Interviewer: The target is a translation initiation inhibitor from Pseudomonadota, with this sequence: MADTIPVDLPQLAQPFSWATRAAGLMFTGHGPVDASGAIAGDTMTEQARITLDNLAKAVAAAGATMDDVAQVLVYLSDVKAMPDFDAEYRRHFRAPYPNRTCVGVQGFAHPAMRVELVAYVALPAERA

The starting antibody Fv is: VH: QVQLVQSGAEVKKPGASVKVSCKAFGYKYTSKLTHWVRQAPGQGLEWVGWILLSDGKTNYAQKFQGRVTMTRDTSISTAYMELSRLRSDDTAVYYCAREKEILQPMAIWGQGTMVTVSS VL: DIQMTQSPSSVSASVGDRVTIACRASESVDDYLNWYQQRPGKAPQLLIYAASFLQSGVPSRFSGSGSGTDFTLTINSLQPEDFATYYCQQHKNWKATFGGGTKLEIK

In silico complex, binder last:
């Protein structure tokens, strides 16, 4: 059974954990959720920033840094907004970048969402 | 702190259209659903549909497809609902209600707008 | 369309009583079920969301339970200000349907 990683993000009534760990990896998924648990950001730029800031908070809670992120799966409502997403992404990551796939999707759990991502983080062996 | 203020009462004849407004105060973003709900005198609540202010996406109840149009003006944080080809049974109080988060789709309500359709 | 059936349509009770209101969905709505209170001449107010969570500022004498198709709202130790009509509302798949309402009258 995977262990839950506590993260200083809003405790929501929805059935999920912000982050879990198993087999030396952290599993975490994020969207543009503000401190109240609501969708925030009107543009891809704003939503990307909020989403990536949430990821960074979760990664730090696991005792890791963004340099420890091994893979990112990016889901966008419109692939034509990828340049706006990438501009914010480059502010959170540096070369050498994690492995990444970015795809367009038909929709998300909330109609206002423009972006969601999943990240896998390599955790230090001693953290266990 | 977050408040919805609706336009005033309307009296219309059958066959006309009505456009009700709902202005939001205290919001930072427009990425929230605004719902419209009506209540005929002495009756229960009936969902009309929603509009997403940030991009104008809409979802209408099937009963109102083809007669309702929802629009918005983000520069003044205002949603609109227009109902066409009015009938006497469209007489109701029309409410706007705004989402707080995913599980609270109608957490904040406007004061209501009475629309009376009479011949 | 998901149909929501509320019962009873009205109830009379005394201050201090326990009142239970039922809501049944025609198909599973999971926990996407809310309860609203509407006082005469006023807009509805959110009371309970996700079947069982109290909205901020709602007294603890209100509680909700159930999941799937069968839900209940319970008011313990009824107070005079609880005179109102109560509505359940599902919002699965971002479409909403309200129950027919339950009018609560205080003796």
């Amino acid at each position: 059974m995977a262990d839950t990683i506590p993260v200083d993000l809003p405790q929501l009534a929805q059935p999920f954990s912000w982050a879990t760990r198993a087999a030396g990896l952290m599993f975490t998924g994020h969207g543009p959720v503000d401190a109240s648990g609501a969708i925030a950001g009107d543009t891809m730029t704003e939503q990307a920033r909020i989403t990536l800031d949430n990821l960074a908070k979760a990664v730090a809670a696991a005792g890791a840094t963004m340099d420890d992120v091994a893979q990112v799966l990016v889901y966008l409502s419109d692939v034509k907004a990828m340049p706006d997403f990438d501009a914010e992404y480059r502010r959170h990551f540096r070369a050498p970048y994690p492995n990444r796939t970015c795809v367009g999707v038909q929709g998300f759990a909330h109609p206002a969402m423009r972006v969601e991502l999943v990240a896998y983080v390599a955790l230090p062996a001693e953290r266990a | 702190q977050v408040q919805l203020v609706q336009s005033g009462a309307e009296v219309k004849k059958p066959g006309a259209s009505v456009k009700v407004s709902c202005k939001a105060f205290g919001y930072k973003y427009t990425s929230k659903l605004t719902h419209w709900v009506r209540q005929a005198p002495g009756q229960g609540l009936e969902w009309v549909g929603w509009i997403l202010l940030s991009d104008g996406k809409t979802n209408y109840a099937q009963k109102f497809q083809g007669r309702v149009t929802m629009t918005r003006d983000t520069s003044i944080s205002t949603a609109y609902m227009e109902l066409s080809r009015l009938r006497s049974d469209d007489t109701a109080v029309y409410y706007c209600a705004r989402e707080k988060e995913i599980l609270q789709p109608m957490a904040i309500w406007g004061q209501g707008t009475m629309v009376t359709v009479s011949s | 369309d998901i149909q929501m059936t509320q019962s009873p349509s009205s109830v009379s009770a005394s201050v201090g009583d326990r009142v239970t209101i039922a809501c049944r969905a025609s198909e599973s709505v999971d926990d996407y079920l809310n309860w609203y209170q509407q006082r005469p001449g006023k807009a509805p107010q959110l009371l309970i969301y996700a079947a069982s969570f109290l909205q901020s500022g709602v007294p603890s004498r209100f509680s909700g339970s159930g999941s799937g198709t069968d839900f209940t709202l319970t008011i313990n130790s009824l107070q005079p200000e609880d005179f109102a009509t109560y509505y359940c509302q599902q919002h699965k798949n971002w479409k909403a349907t309200f129950g027919g309402g339950t009018k609560l009258e205080i003796k």

All structures and binding effects discussed here are computed, and none is measured.

The first round changes I to V at position H:102, numbering each chain sequentially, with H: for heavy, L: for light and no prefix for the target. What happens?

Designer: H:I102, in CDR-H3, rests against Q14 and H110. Predicted binding is essentially unchanged, so the starting design stays. Valine keeps H110 and trades Q14 for I39, which suggests that a slightly smaller branched hydrophobe can do a similar job.

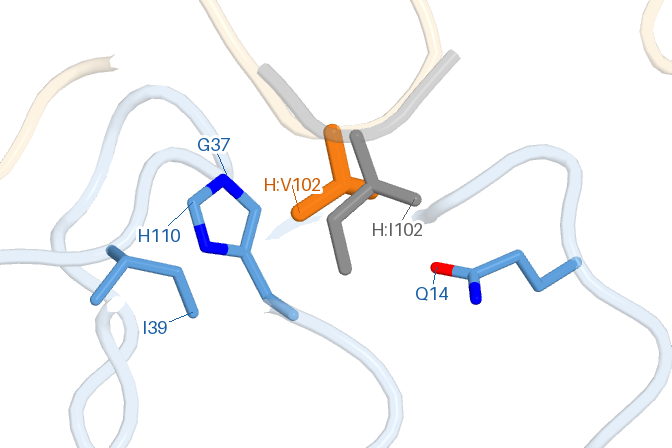
I to V at position H:102, with the old side chain gray, the new one orange, and target residues Q14, G37, I39 and H110 blue. Each close-up shows one of several predicted models, with close polar atoms joined by dashes; the text counts only contacts that most of the models share.

Interviewer: What about Y to T at H:29, T to R at H:30, E to L at H:101 and W to Y at L:94, together?

Designer: In CDR-H1, H:Y29 lies against A40, G41 and D42, and H:T30 hydrogen-bonds to D42. H:E101 in CDR-H3 touches A38, while L:W94 in CDR-L3 covers A109 to P111 and bonds to the A109 backbone. The modelled interface deteriorates, and the set is dropped.

H:T29 and H:S31 gain hydrogen bonds to D42, H:R30 forms a salt bridge with it, H:L101 meets G37 and A38, and L:Y94 preserves the tryptophan's contacts. Losing the ring at H:29 may outweigh the new polar contacts, but no single mutation can be blamed.

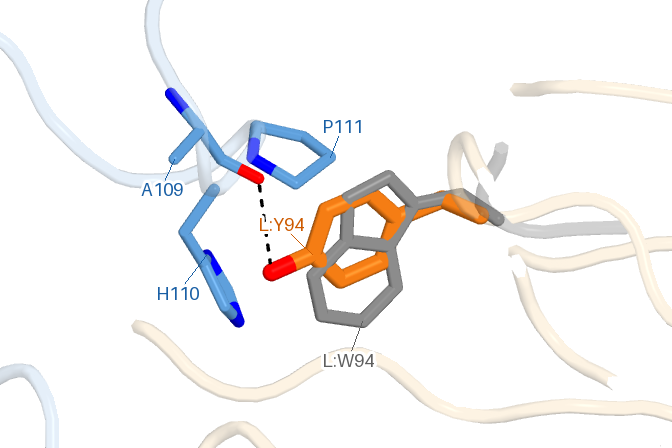
W to Y at position L:94, beside target residues A109, H110 and P111.

Interviewer: The next round combines T to K at H:30, K to I at H:32, L to Y at H:33 and K to W at H:100. How does it fare?

Designer: H:T30 bonds to D42 and H:K32 to the I39 backbone, H:L33 sits against P111, and H:K100 only grazes A38. This combination is predicted to diminish binding sharply and is discarded. The antibody can no longer be placed reliably, so there are no contacts to explain the result. Crowding by the larger rings is one possibility.

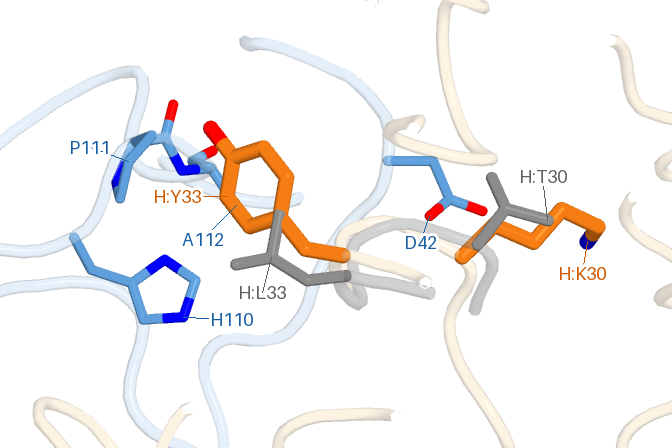
L to Y at position H:33 and T to K at H:30, with target residues D42, H110, P111 and A112.

Interviewer: And L to S at position H:52 alone?

Designer: That CDR-H2 leucine leans on A112. The modelled interface deteriorates severely, so leucine stays. With serine, no dependable binding arrangement emerges. A small polar side chain probably cannot replace the hydrophobic cover that leucine gives A112.

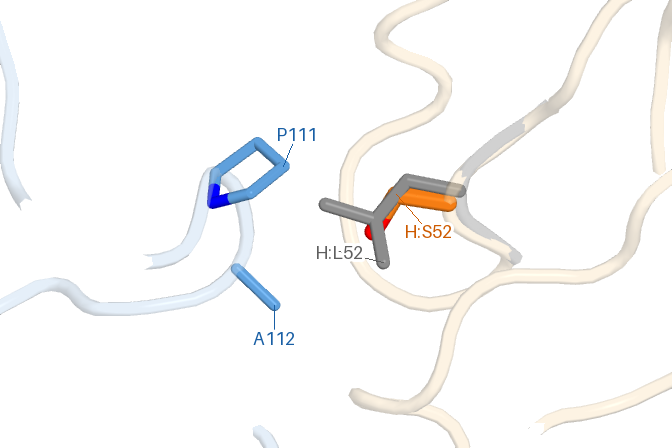
L to S at position H:52, near target residues P111 and A112.

Interviewer: In the same loop, what does S to R at position H:54 do?

Designer: The serine only brushes D42 and R114. Computed binding holds about level, and the mutation is not kept. Arginine reaches D42, A112 and R114 and bonds to the A112 backbone, while H:S31 gains a bond to D42. However, its positive charge sits near R114, and H:K57 loses its bond to P111. The gains and costs plausibly cancel.

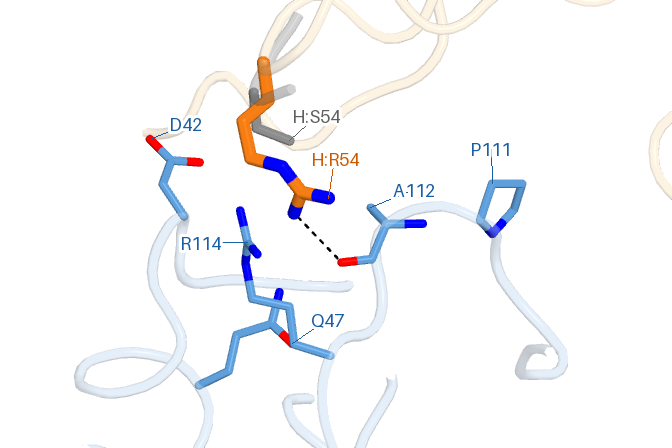
S to R at position H:54, among target residues D42, Q47, P111, A112 and R114.

Interviewer: What about K to R at position H:57?

Designer: This CDR-H2 lysine hydrogen-bonds to the P111 backbone. The mutation is predicted to boost binding, giving a new best design so far. Arginine makes the same bond, so the contacts do not explain the gain. Its broad guanidinium group might offer the carbonyl better geometry.

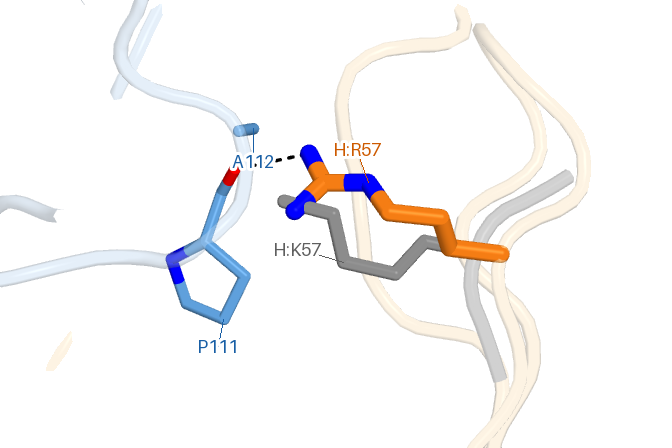
K to R at position H:57, beside target residues P111 and A112.

Interviewer: With H:R57 in place, what comes of T to N at position H:30?

Designer: Threonine bonds to D42 through both backbone and side chain. The modelled interface is about as good as before, and threonine stays. Asparagine keeps only the backbone bond, while H:S31 gains one to the I39 backbone. The threonine hydroxyl therefore seems dispensable, or its loss is offset.

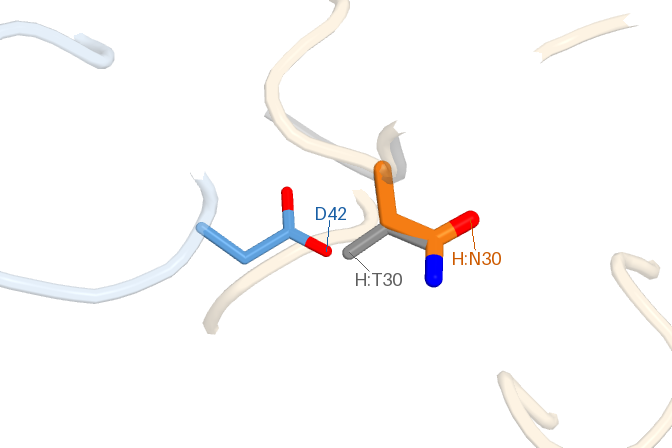
T to N at position H:30, with target residue D42.

Interviewer: How does E to R at position H:101 turn out?

Designer: The glutamate lies against A38. Here the modelled interface improves, and H:R101 joins the best design so far. Arginine contacts G37 and A38 and bonds to the backbones of Q11 and S36. Neighbouring H:I102 gains a backbone-to-backbone bond with G37, though it loses contact with H110. Arginine can donate hydrogen bonds to exposed carbonyls, which charged glutamate cannot, and that likely suits this patch.

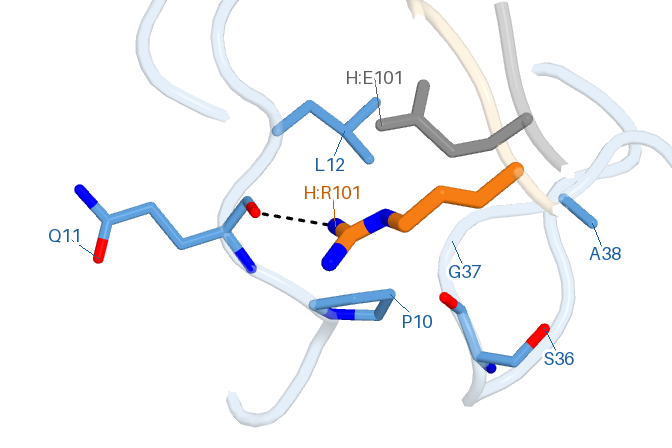
E to R at position H:101, with target residues Q11, S36, G37 and A38.

Interviewer: Next come T to N at H:30, E to D at H:99, L to D at H:103 and M to L at H:106. What is their effect?

Designer: H:T30 bonds to D42. In CDR-H3, H:E99 touches and hydrogen-bonds to H110, H:L103 rests on A13 and Q14, and H:M106 has no lasting target contact. Together the mutations are predicted to boost binding, and all four are carried forward.

H:N30 keeps the backbone bond to D42, H:D99 still bonds to H110, and H:L106 stays out of steady contact. H:D103 meets L12 and A13 and bonds to the A13 backbone. Elsewhere, H:S31 bonds to the I39 backbone, H:L33 reaches H110 and H:I102 reaches L12, while H:R101 lets go of S36 and A38. The aspartates may help CDR-H3 settle against the target, but the credit belongs to the set. Only the H:30 mutation has appeared alone, with little effect.

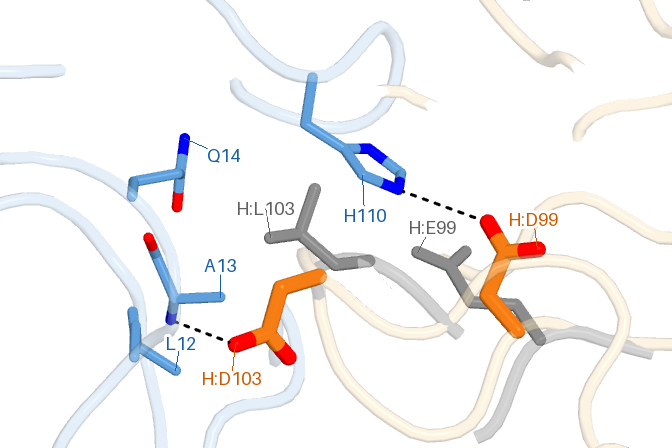
L to D at position H:103 and E to D at H:99, with target residues L12, A13, Q14 and H110.

Interviewer: On the light chain, what about H to Y at position L:91?

Designer: This CDR-L3 histidine makes no consistent contact with the target. Expected binding hardly moves, and histidine remains. Tyrosine makes none either, so the position is probably too remote for this swap to matter.

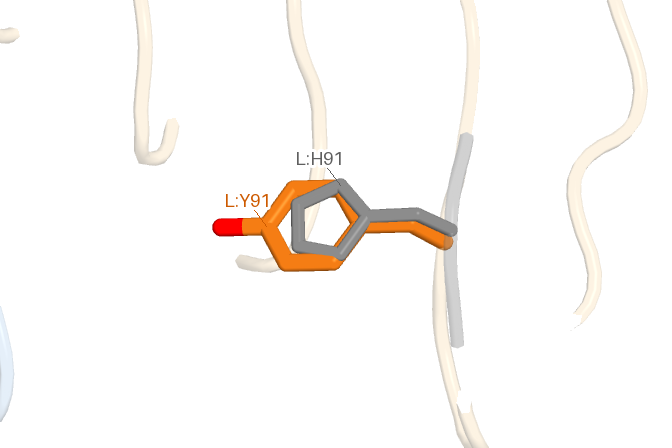
H to Y at position L:91, with no target residue near enough to be drawn.

Interviewer: And S to T at position H:54?

Designer: In the best design so far, the serine sits against D42. The modelled interface neither improves nor deteriorates appreciably, so serine stays. Threonine touches the same residue, and its extra methyl apparently adds little.

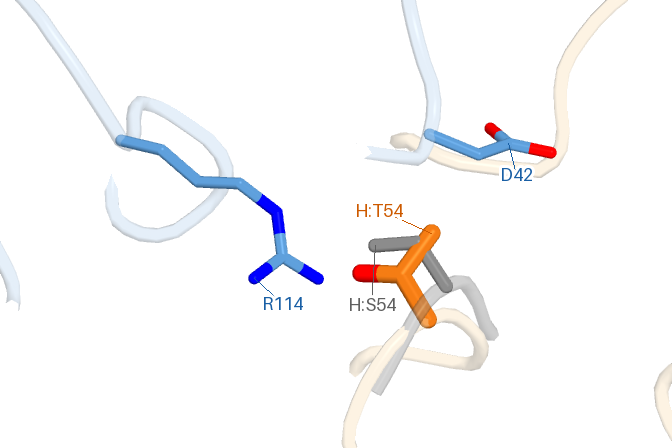
S to T at position H:54, near target residues D42 and R114.

Interviewer: Another round brings R to Y at H:57, K to S at H:100, I to T at H:102 and D to Y at H:103. What follows?

Designer: H:R57 bonds to the P111 backbone, and H:K100 skims A38. H:I102 nestles among L12, A38, I39 and H110, its backbone bonded to G37, while H:D103 contacts L12 and bonds to A13. The modelled interface deteriorates greatly, and none of the mutations is kept.

H:Y57 loses steady contact, H:S100 still skims A38, and H:T102 only brushes Q14, A109 and H110. H:Y103 lies on A13 and Q14 without the hydrogen bond, and H:S31 loses its bond to I39. A salt bridge from H:D55 to R114 and a restored bond from H:R101 to S36 do not make up the difference. The combined loss of packing and backbone bonds is the likely cause.

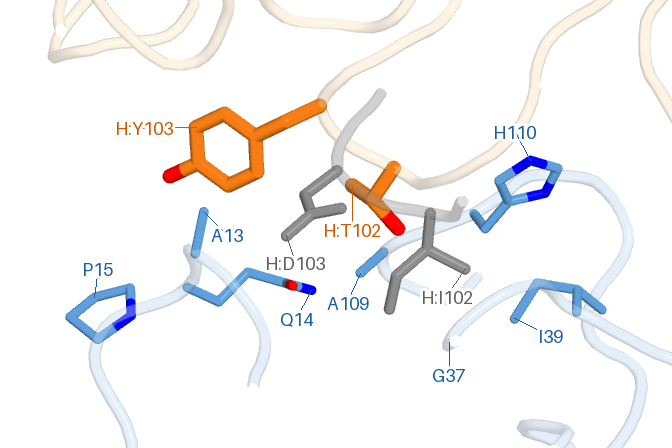
I to T at position H:102 and D to Y at H:103, with target residues A13, Q14, G37, I39, A109 and H110.

Interviewer: What does Y to K at position H:29 do?

Designer: The tyrosine now spreads over A40, G41, D42 and E46. Lysine is predicted to diminish binding and is not adopted. It makes only glancing contact with A40 and D42, and H:K32 loses its bond to I39, although H:N30 gains one to D42. Despite its acidic residues, this surface seems to prefer a broad ring to a flexible positive charge. That also fits the earlier round with threonine here.

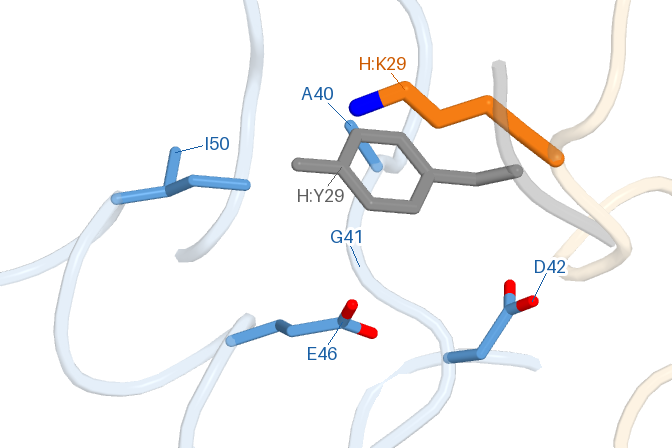
Y to K at position H:29, beside target residues A40, G41, D42, E46 and I50.

Interviewer: What about S to F at H:31, S to K at H:54, R to Y at H:57 and R to L at H:101?

Designer: H:S31 bonds to the I39 and G41 backbones and, through its own backbone, to D42. H:S54 touches D42, H:R57 bonds to P111, and H:R101 bonds to Q11 and rests on G37. The set is predicted to diminish binding drastically and is rejected. No trustworthy placement remains to show why. Removing several hydrogen-bond donors while adding bulk at H:31 could be responsible, but the effects cannot be separated.

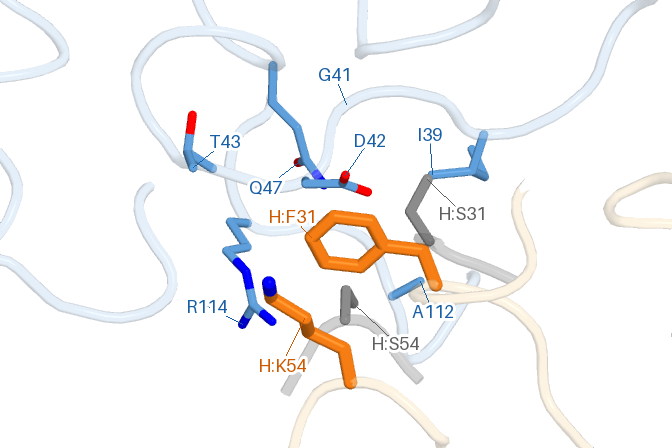
S to F at position H:31 and S to K at H:54, with target residues I39, G41, D42, A112 and R114.

Interviewer: Which design comes out best overall?

Designer: The one carrying H:N30, H:R57, H:D99, H:R101, H:D103 and H:L106, with the light chain unchanged. Its predicted binding is far better than the starting design's, and its interface is modelled with confidence.

Its sequence is: VH: QVQLVQSGAEVKKPGASVKVSCKAFGYKYNSKLTHWVRQAPGQGLEWVGWILLSDGRTNYAQKFQGRVTMTRDTSISTAYMELSRLRSDDTAVYYCARDKRIDQPLAIWGQGTMVTVSS VL: DIQMTQSPSSVSASVGDRVTIACRASESVDDYLNWYQQRPGKAPQLLIYAASFLQSGVPSRFSGSGSGTDFTLTINSLQPEDFATYYCQQHKNWKATFGGGTKLEIK

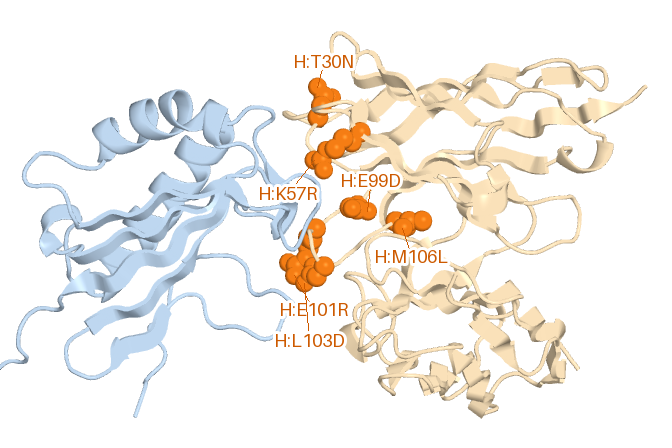
The whole final complex, with the target pale blue, the binder pale orange and side chains that differ from the start as orange spheres.

Interviewer: So what does this target want from a binder?

Designer: The predictions favor hydrogen bonds to its exposed backbone, supported by hydrophobic packing. Single mutations support arginine at H:57 for P111, arginine at H:101 near Q11 and G37, tyrosine's ring at H:29 over A40 to D42, and leucine at H:52 against A112. A branched hydrophobe suits H:102.

Less directly, they favor a small hydrogen-bonding residue at H:31 and aspartates at H:99 and H:103, facing H110 and A13. H:L33, H:W50 and L:W94 surround P111, and L:Y49 and L:F53 cover A13, though none is tested alone. H:30, H:54 and L:91 tolerate the single mutations tried.

They argue against replacing the packing residues at H:29 and H:52 with small or charged polar ones, and against combinations that strip away bonds to the target's backbone. In these models, a new salt bridge does not rescue a design that gives up its packing.